The target is an HMA domain-containing protein from Cytophagales.

Target sequence: MSIILFVTNIQHSDLEMLGAVLGDIPGVVKWTIDLEDCDHVLRIVGNGVCSDMLQGKLNEAGFTCRRMLDS

Starting antibody Fv, with heavy (HC) and light (LC) chains each numbered sequentially: VH: QVQLQQSGAELVKPGASVKISCKASGYTFTDLFMNWVKQRPGKGLEWIGQIYPKIGYINYNGKFKGKATLTADKSSSTAYMQFSSLTSEDSAVYFCARESEGDGFYMDYWGQGTTLTVSS VL: DIQMTQTTSSLSASLGDRVSISCRASQDVILQLNWYQQKPDGTVKLLIHYASTLQSGVPSRFSGSGFGTDYSLTITNLEQEDIATYFCQQEFIKPSTFGAGTKLEIK

Folding the sequences together gives this model.
């Protein structure tokens, strides 16, 4: 299992579509979103999921996202 | 054996500051989110916020922004929560709780709690 | 914020009973719902995560169920050690929120 964090442009109105997109990705286990923060951080817990592939899928669905990197 | 050892009880006056510690052992401290939870007598639990020590990402409950400050010291595997401008409404038991490895968003190990009493 | 409602604040039962504790979310939490037990000495432990997954080391007499906005925790064969306050928690949308708790007492 790995934790993947994205800074996004996701809004409340996007959550149903986001759920559909993530639900179709093999290996995505759970996700949560912070809509109070200006970064609208999406956290994904996945098993064998590539972060570049996740970002690509989210971008294809019309979401702007970039990964928070380890320091 | 995962353990979260919190600092001892605090008795302080209104307007003071306090810093509560939570020392983690038995796992890699930087790999998991650490959460903080408030419990006032006769009230339920309130999520204060969380810190991801690996990258220093902090997520606050908006009710606690400006009141609580979360930090972490990777070298000592210790999370901290500092309060400023304390009032009687800040009197509570405060817990640290780590998130689980791998599976999802739940707090599988909790500290013993730190009682904060703000009294004039 | 997602509000979590436990309408029963206190529940009395006898040893060996089956009890259920309800938790309702103000919106769908997509099974990202956890249950915690707080003993009288204040210690807190996780019982159930992801609505129905039993945490390792928790007795099988505990179970969780539900979907959407309606969830419940069931305890069968109630034992003395089950005297505690039980809290539900959602982890779908931050801030994470808890129900007010249900205190279980033995008659």
């Amino acid at each position: 299992m790995s934790i993947i964090l994205f800074v996004t442009n996701i809004q409340h109105s996007d959550l149903e579509m986001l759920g559909a997109v993530l639900g179709d990705i093999p290996g995505v286990v759970k996700w949560t979103i912070d809509l109070e923060d200006c970064d609208h951080v999406l956290r994904i817990v996945g098993n064998g999921v590539c972060s570049d592939m996740l970002q690509g899928k989210l971008n294809e669905a019309g979401f702007t996202c970039r990964r928070m990197l380890d320091s | 054996q995962v353990q979260l050892q919190q600092s001892g009880a605090e008795l302080v006056k209104p307007g003071a500051s306090v810093k509560i510690s939570c020392k983690a052992s038995g796992y890699t401290f930087t790999d998991l989110f650490m959460n903080w939870v408030k419990q006032r007598p006769g009230k339920g639990l309130e999520w204060i916020g969380q810190i991801y020590p690996k990258i220093g990402y902090i997520n606050y409950n908006g009710k606690f922004k400006g009141k609580a400050t979360l930090t972490a010291d990777k070298s000592s595997s210790t999370a901290y929560m500092q309060f400023s401008s304390l009032t009687s409404e800040d009197s509570a038991v405060y817990f640290c709780a780590r998130e689980s490895e791998g599976d999802g968003f739940y707090m599988d190990y909790w500290g013993q709690g730190t009682t904060l009493t703000v009294s004039s | 914020d997602i509000q979590m409602t436990q309408t029963t604040s206190s529940l009395s039962a006898s040893l060996g009973d089956r009890v259920s504790i309800s938790c309702r979310a103000s919106q769908d939490v997509i099974l990202q719902l956890n249950w915690y037990q707080q003993k009288p000495d204040g210690t807190v432990k996780l019982l159930i995560h992801y609505a129905s997954t039993l945490q390792s080391g928790v007795p099988s007499r505990f179970s969780g169920s539900g979907f959407g906005t309606d969830y419940s925790l069931t305890i069968t064969n109630l034992e003395q050690e089950d005297i505690a306050t039980y809290f539900c928690q959602q982890e779908f949308i931050k801030p994470s929120t808890f129900g007010a708790g249900t205190k279980l007492e033995i008659k």

All structures and binding effects here are computational predictions, with no experimental measurements behind them.

## Mutant 1: HC Y52W/LC K94Y

HC Y52 rests on the target's L5 (residues without HC or LC are the target's). LC K94 pairs backbones with I33 and touches D34, but sits near the like-charged R43. In the complex, this variant is predicted to be strongly affinity-enhancing, and it becomes the template, the design that further changes build on.

HC W52 reaches both I3 and L5. LC Y94 keeps the backbone pairing, lies against T32 and D34, and hydrogen-bonds to R43. Broader packing and relief of charge repulsion could both contribute.

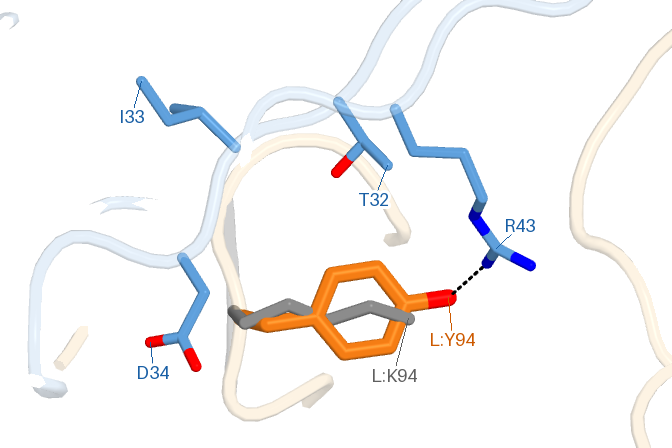
LC K94Y beside target T32, I33, D34 and R43, with the old side chain gray, the new one orange and the target blue. The close-ups each come from a single predicted structure, whose polar contacts are dashed; some don't hold up in repeat predictions, and the text doesn't count them.

## Mutant 2: HC G104Y/LC F92L

HC G104 grazes K30, while LC F92 leans on W31 and makes backbone hydrogen bonds with T32 and I33. Honestly, this prediction looks like a big step backward.

HC Y104 gains a backbone hydrogen bond with K30, but LC L92 keeps only the T32 bond, and HC D103 loses its K30 salt bridge. Those losses may outweigh the gain.

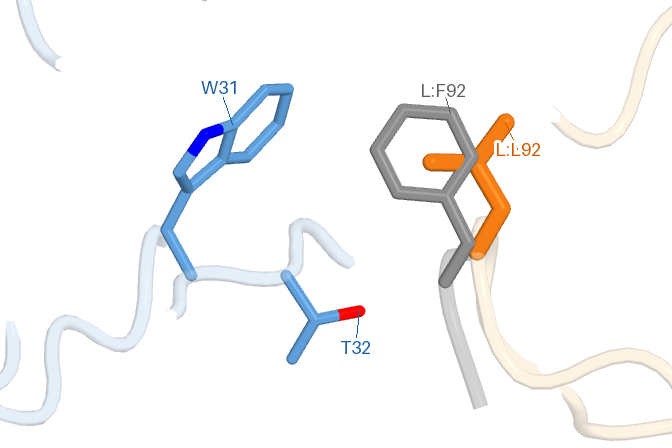
LC F92L beside target W31 and T32.

## Mutant 3: HC N59Y/HC G102P

HC N59 brushes D34, and HC G102 brushes M1 and V45. Following these changes, the target is predicted to be bound less well than by the template.

HC Y59 hydrogen-bonds to D34, but the K30 salt bridge and backbone bonds with T32 and E36 disappear. Proline's rigidity may unsettle CDR-H3, though neither change is tested alone.

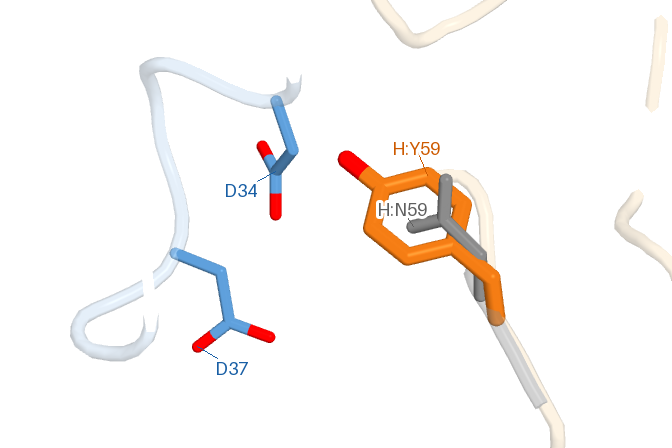
HC N59Y beside target D34 and D37.

## Mutant 4: HC D103E/LC F92V

HC D103 holds K30 through a salt bridge and a backbone hydrogen bond, and LC F92 lies along W31 to I33. Once both changes are in, predicted affinity is much lower.

HC E103 settles against V29 instead, and LC V92 barely reaches T32. The longer acid apparently misses the lysine, and valine may be too short for W31.

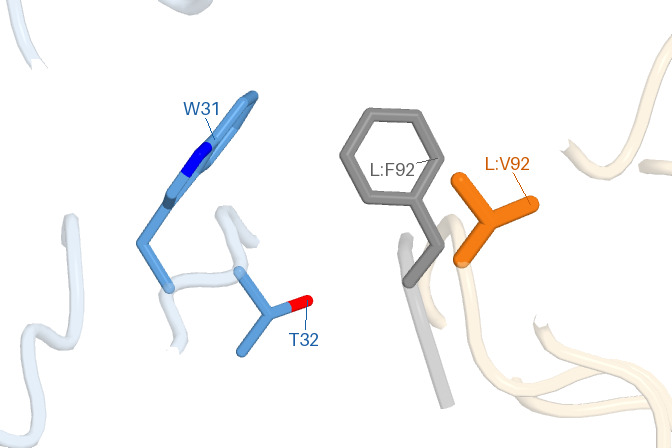
LC F92V beside target W31 and T32.

## Mutant 5: HC N59S/LC Y94H

HC N59 only skims D34, whereas LC Y94 contacts T32, I33, D34 and R43. This variant is predicted to be roughly affinity-neutral, so the template stays.

LC H94 retains I33 and D34 but loses T32 and R43, while HC S59 gains a hydrogen bond to D34. The effects may cancel.

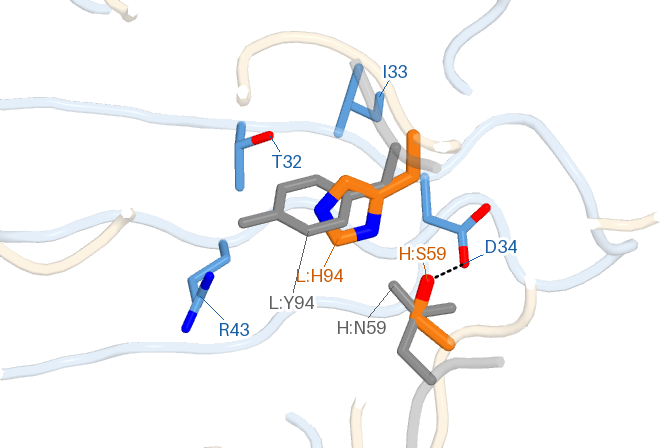
LC Y94H and HC N59S beside target T32, I33, D34 and R43.

## Mutant 6: HC W52L/LC Y94E

HC W52 covers I3 and L5, and LC Y94 hydrogen-bonds to R43. The modelled mutant looks like a major setback.

LC E94 forms a salt bridge with R43 but puts negative charge beside D34, and HC L52 hardly reaches L5. Lost packing and new repulsion probably cost more than the bridge returns.

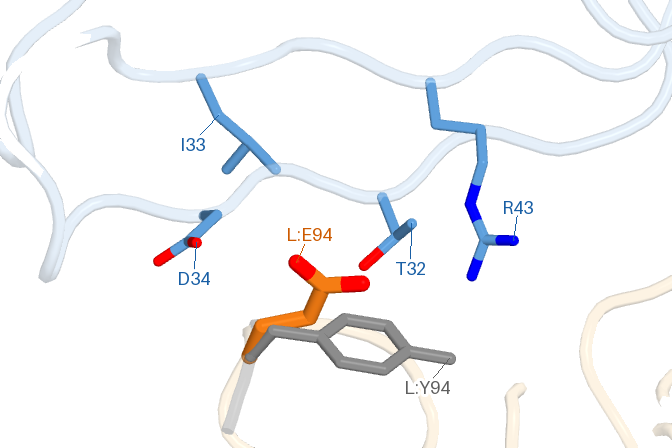
LC Y94E beside target T32, I33, D34 and R43.

## Mutant 7: HC E101T/LC Y94F

HC E101 has only glancing contact with M1, while LC Y94 offers R43 its hydroxyl. The target is expected to be bound far more weakly than by the template.

LC F94 preserves the packing without the R43 bond, and HC T101 still just grazes M1. Mutant 5 tolerated losing that bond, so it may not be the whole explanation. The K30 salt bridge also goes.

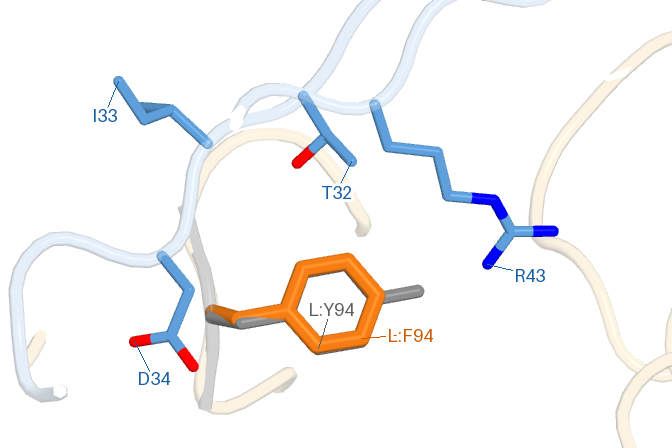
LC Y94F beside target T32, I33, D34 and R43.

## Mutant 8: LC F92L/LC Y94V

These two CDR-L3 aromatics together span W31 to D34, with LC Y94 also reaching R43. With both replaced, computed affinity is lower.

LC L92 keeps all of phenylalanine's contacts this time. LC V94 holds I33 and D34 but loses T32 and R43, making it the likelier culprit, although the K30 salt bridge breaks too.

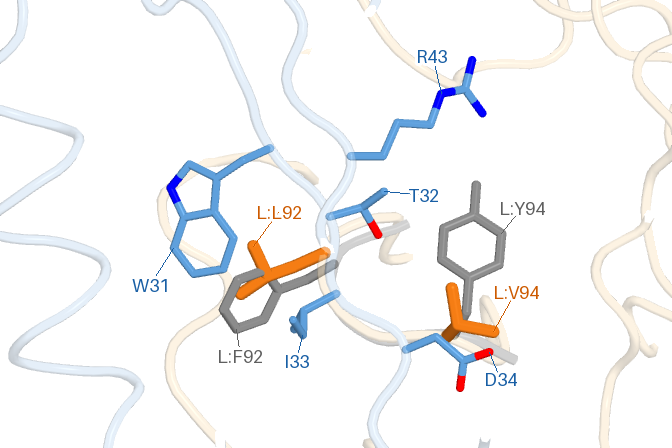
LC Y94V and LC F92L beside target W31, T32, I33, D34 and R43.

## Mutant 9: HC D103R/LC Y50Q

Both original residues engage K30, HC D103 by charge and LC Y50 by packing. The variant is predicted to be strongly affinity-reducing.

HC R103 turns to V29, LC Q50 makes no lasting contact, and LC Q32 lets go of K30 and W31. Taking away both the lysine's acidic partner and its aromatic neighbor plausibly loosens this whole patch.

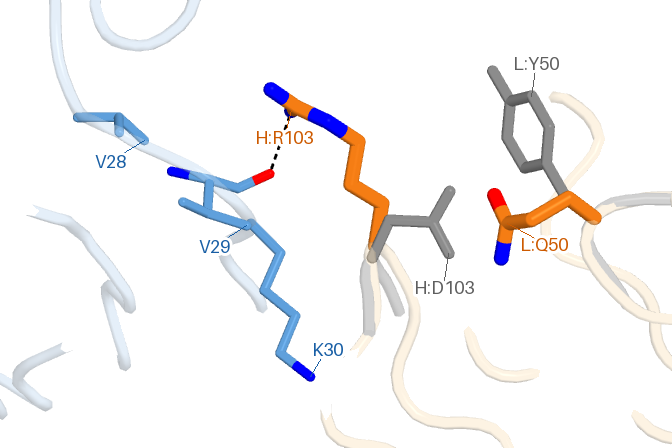
HC D103R and LC Y50Q near target V28, V29 and K30, with the old binder laid onto the new pose.

## Mutant 10: HC I55R/HC G104E

HC I55 sits against D70, and HC G104 lightly touches K30. Honestly, the prediction looks far worse than the template's.

Both new charges might seem to complement their neighbors, but the complex has no reliable modelled arrangement, so contacts cannot explain the result.

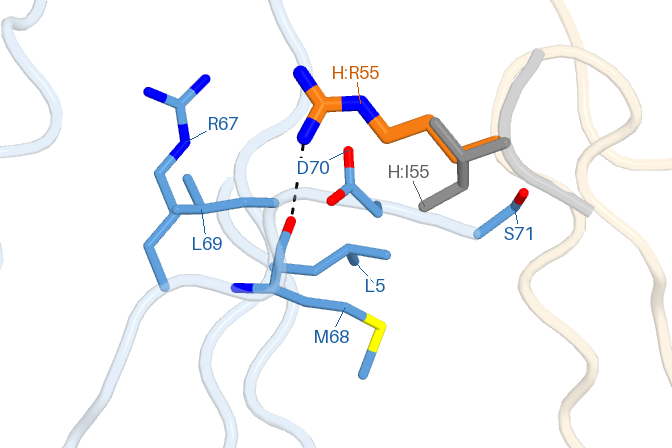
HC I55R near target L5, R67, M68, L69, D70 and S71.

## Mutant 11: HC I55T/LC I93L

HC I55 contacts D70, while LC I93 skims H12, L15, T32 and I33. Following these changes, predicted binding is much poorer.

The binder's placement is again uncertain. Sharing a replaced HC I55 with mutant 10 hints that this isoleucine matters, without proving it.

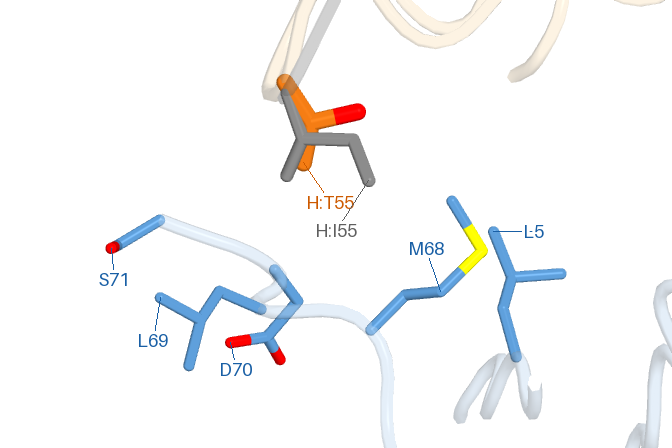
HC I55T near target L5, M68, L69, D70 and S71.

## Mutant 12: HC N59D/HC G104Y

HC N59 and HC G104 barely reach D34 and K30, respectively. Once both changes are in, predicted affinity is higher, and this becomes the template.

HC Y104, HC S100 and HC G102 make backbone hydrogen bonds with K30, and HC Q50 bonds to R43. These gains may outweigh the lost K30 salt bridge and the like charges of HC D59 and D34. HC G104Y also appeared in mutant 2, so its company evidently matters.

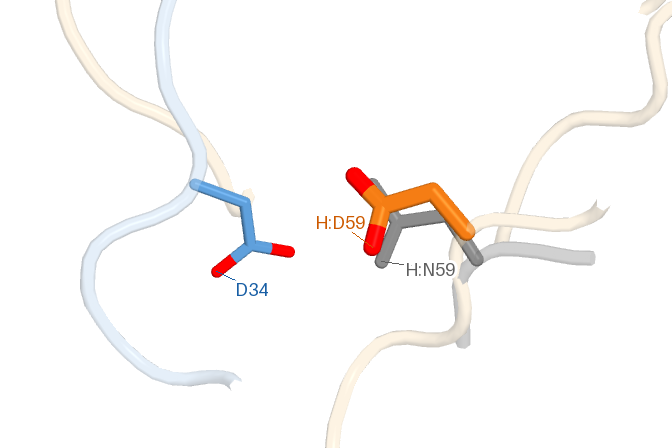
HC N59D beside target D34.

## Mutant 13: HC S100P/LC F92L

In this template, HC S100 has a backbone bond with K30, and LC F92 touches L15 and bonds to T32. The variant is predicted to be affinity-enhancing and takes over as the template.

LC L92 meets W31 and pairs backbones with I33. HC P100 makes no steady contact, but HC G102 and HC D103 now engage M1, while HC E99 loses its R43 salt bridge. Proline may set the loop in a useful shape. LC F92L featured in two weaker mutants, so it is no general gain.

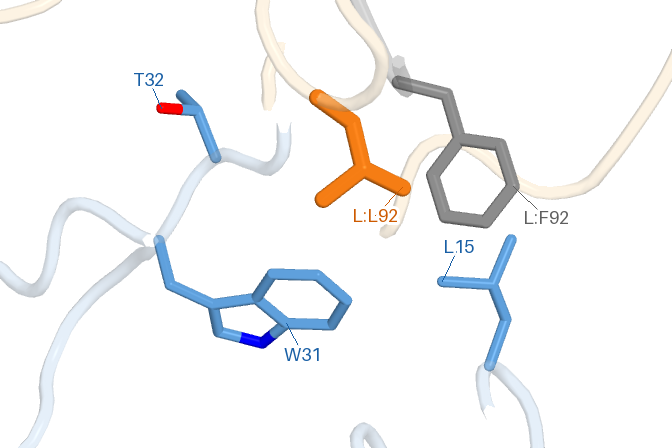
LC F92L beside target L15, W31 and T32.

## Mutant 14: HC M107L/LC I93F

HC M107 has no steady hold on the target, and LC I93 rests on helix residue L15. In the model, this mutant looks like a large step backward.

No dependable pose emerges. Phenylalanine might crowd L15, or leucine might disturb the antibody's own packing, but both are guesses.

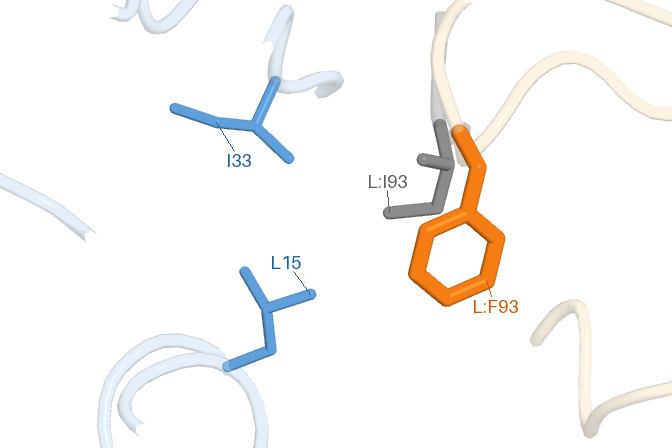
LC I93F near target L15 and I33.

## Mutant 15: HC D59N/HC Y106G

HC D59 lies near the acidic D34 and D37, while HC Y106 just brushes K30. The target is predicted to be bound far less well than by the template.

HC N59 removes the charge conflict, yet hydrogen bonds with R43 and M1 vanish, along with the template's K30 salt bridge. HC E99 regains R43, apparently to little effect. HC Y106 may brace the loop in a way glycine cannot.

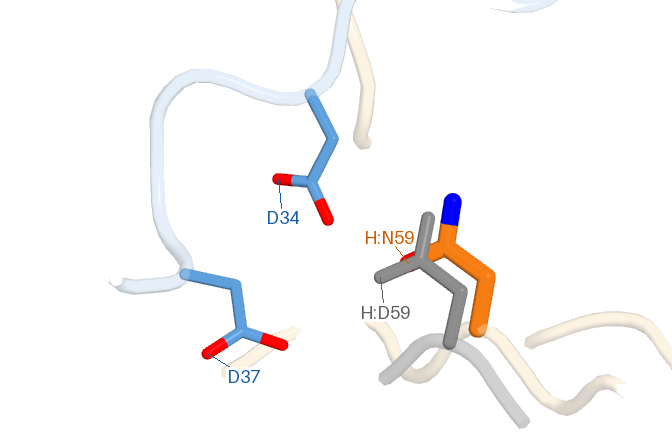
HC D59N beside target D34 and D37.

## Mutant 16: LC I93G/LC P95V

LC I93 touches L15, and LC P95 touches E36. With these changes in the sequence, expected affinity is far lower.

The pose is too uncertain to read contacts from. Adding glycine and removing proline could leave CDR-L3 too flexible to pair with I33.

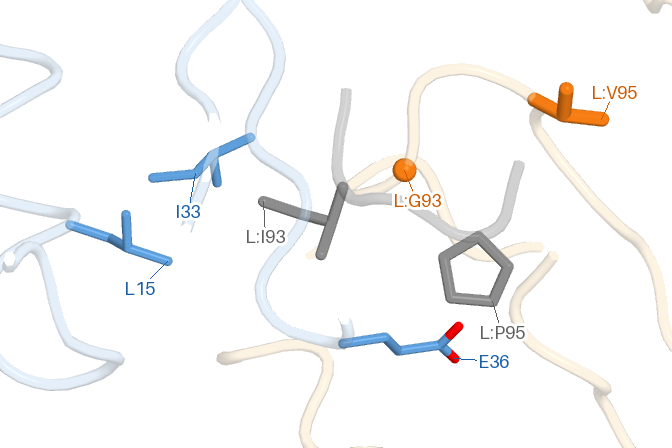
LC I93G and LC P95V near target L15, I33 and E36.

## What this target wants

The best design is mutant 13, which has a confidently modelled interface and is predicted to bind far better than the start. It carries HC Y52W/HC N59D/HC S100P/HC G104Y/LC F92L/LC K94Y.

Final sequence: VH: QVQLQQSGAELVKPGASVKISCKASGYTFTDLFMNWVKQRPGKGLEWIGQIWPKIGYIDYNGKFKGKATLTADKSSSTAYMQFSSLTSEDSAVYFCAREPEGDYFYMDYWGQGTTLTVSS VL: DIQMTQTTSSLSASLGDRVSISCRASQDVILQLNWYQQKPDGTVKLLIHYASTLQSGVPSRFSGSGFGTDYSLTITNLEQEDIATYFCQQELIYPSTFGAGTKLEIK

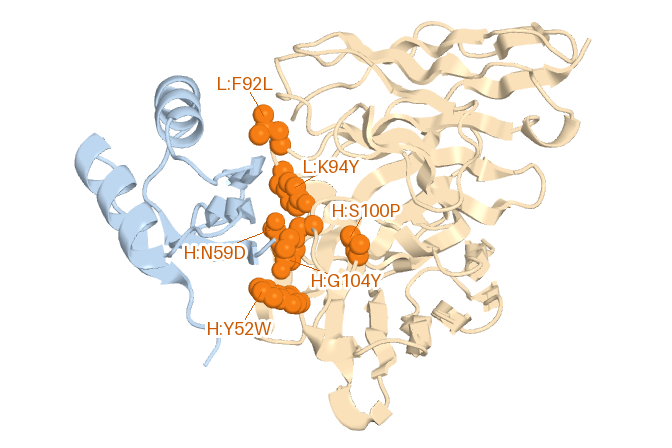
The whole final complex, target pale blue and binder pale orange, with side chains that differ from the start as orange spheres.

The predictions favor large aromatics on the target's strands. HC W52, HC Y57, HC Y104 and HC F105 together cover I3, L5, V41 and V45, with HC F105 also spanning K30 to T32.

They also favor a CDR-L3 that pairs backbones with I33. Leucine or phenylalanine at LC 92 can reach W31, and tyrosine at LC 94 supplies both packing and a neutral hydrogen bond between the oppositely charged D34 and R43. K30 seems best served by aspartate at HC 103, tyrosine at LC 50 and backbone bonding from CDR-H3.

Avoid charge at LC 94, and be wary of shrinking HC W52 or replacing HC I55, LC I93 or LC P95. Residues with little target contact, such as HC P100 and HC Y106, may matter through loop shape. Because every change came paired with another, these preferences are inferences, and the same change can fare differently in a new setting.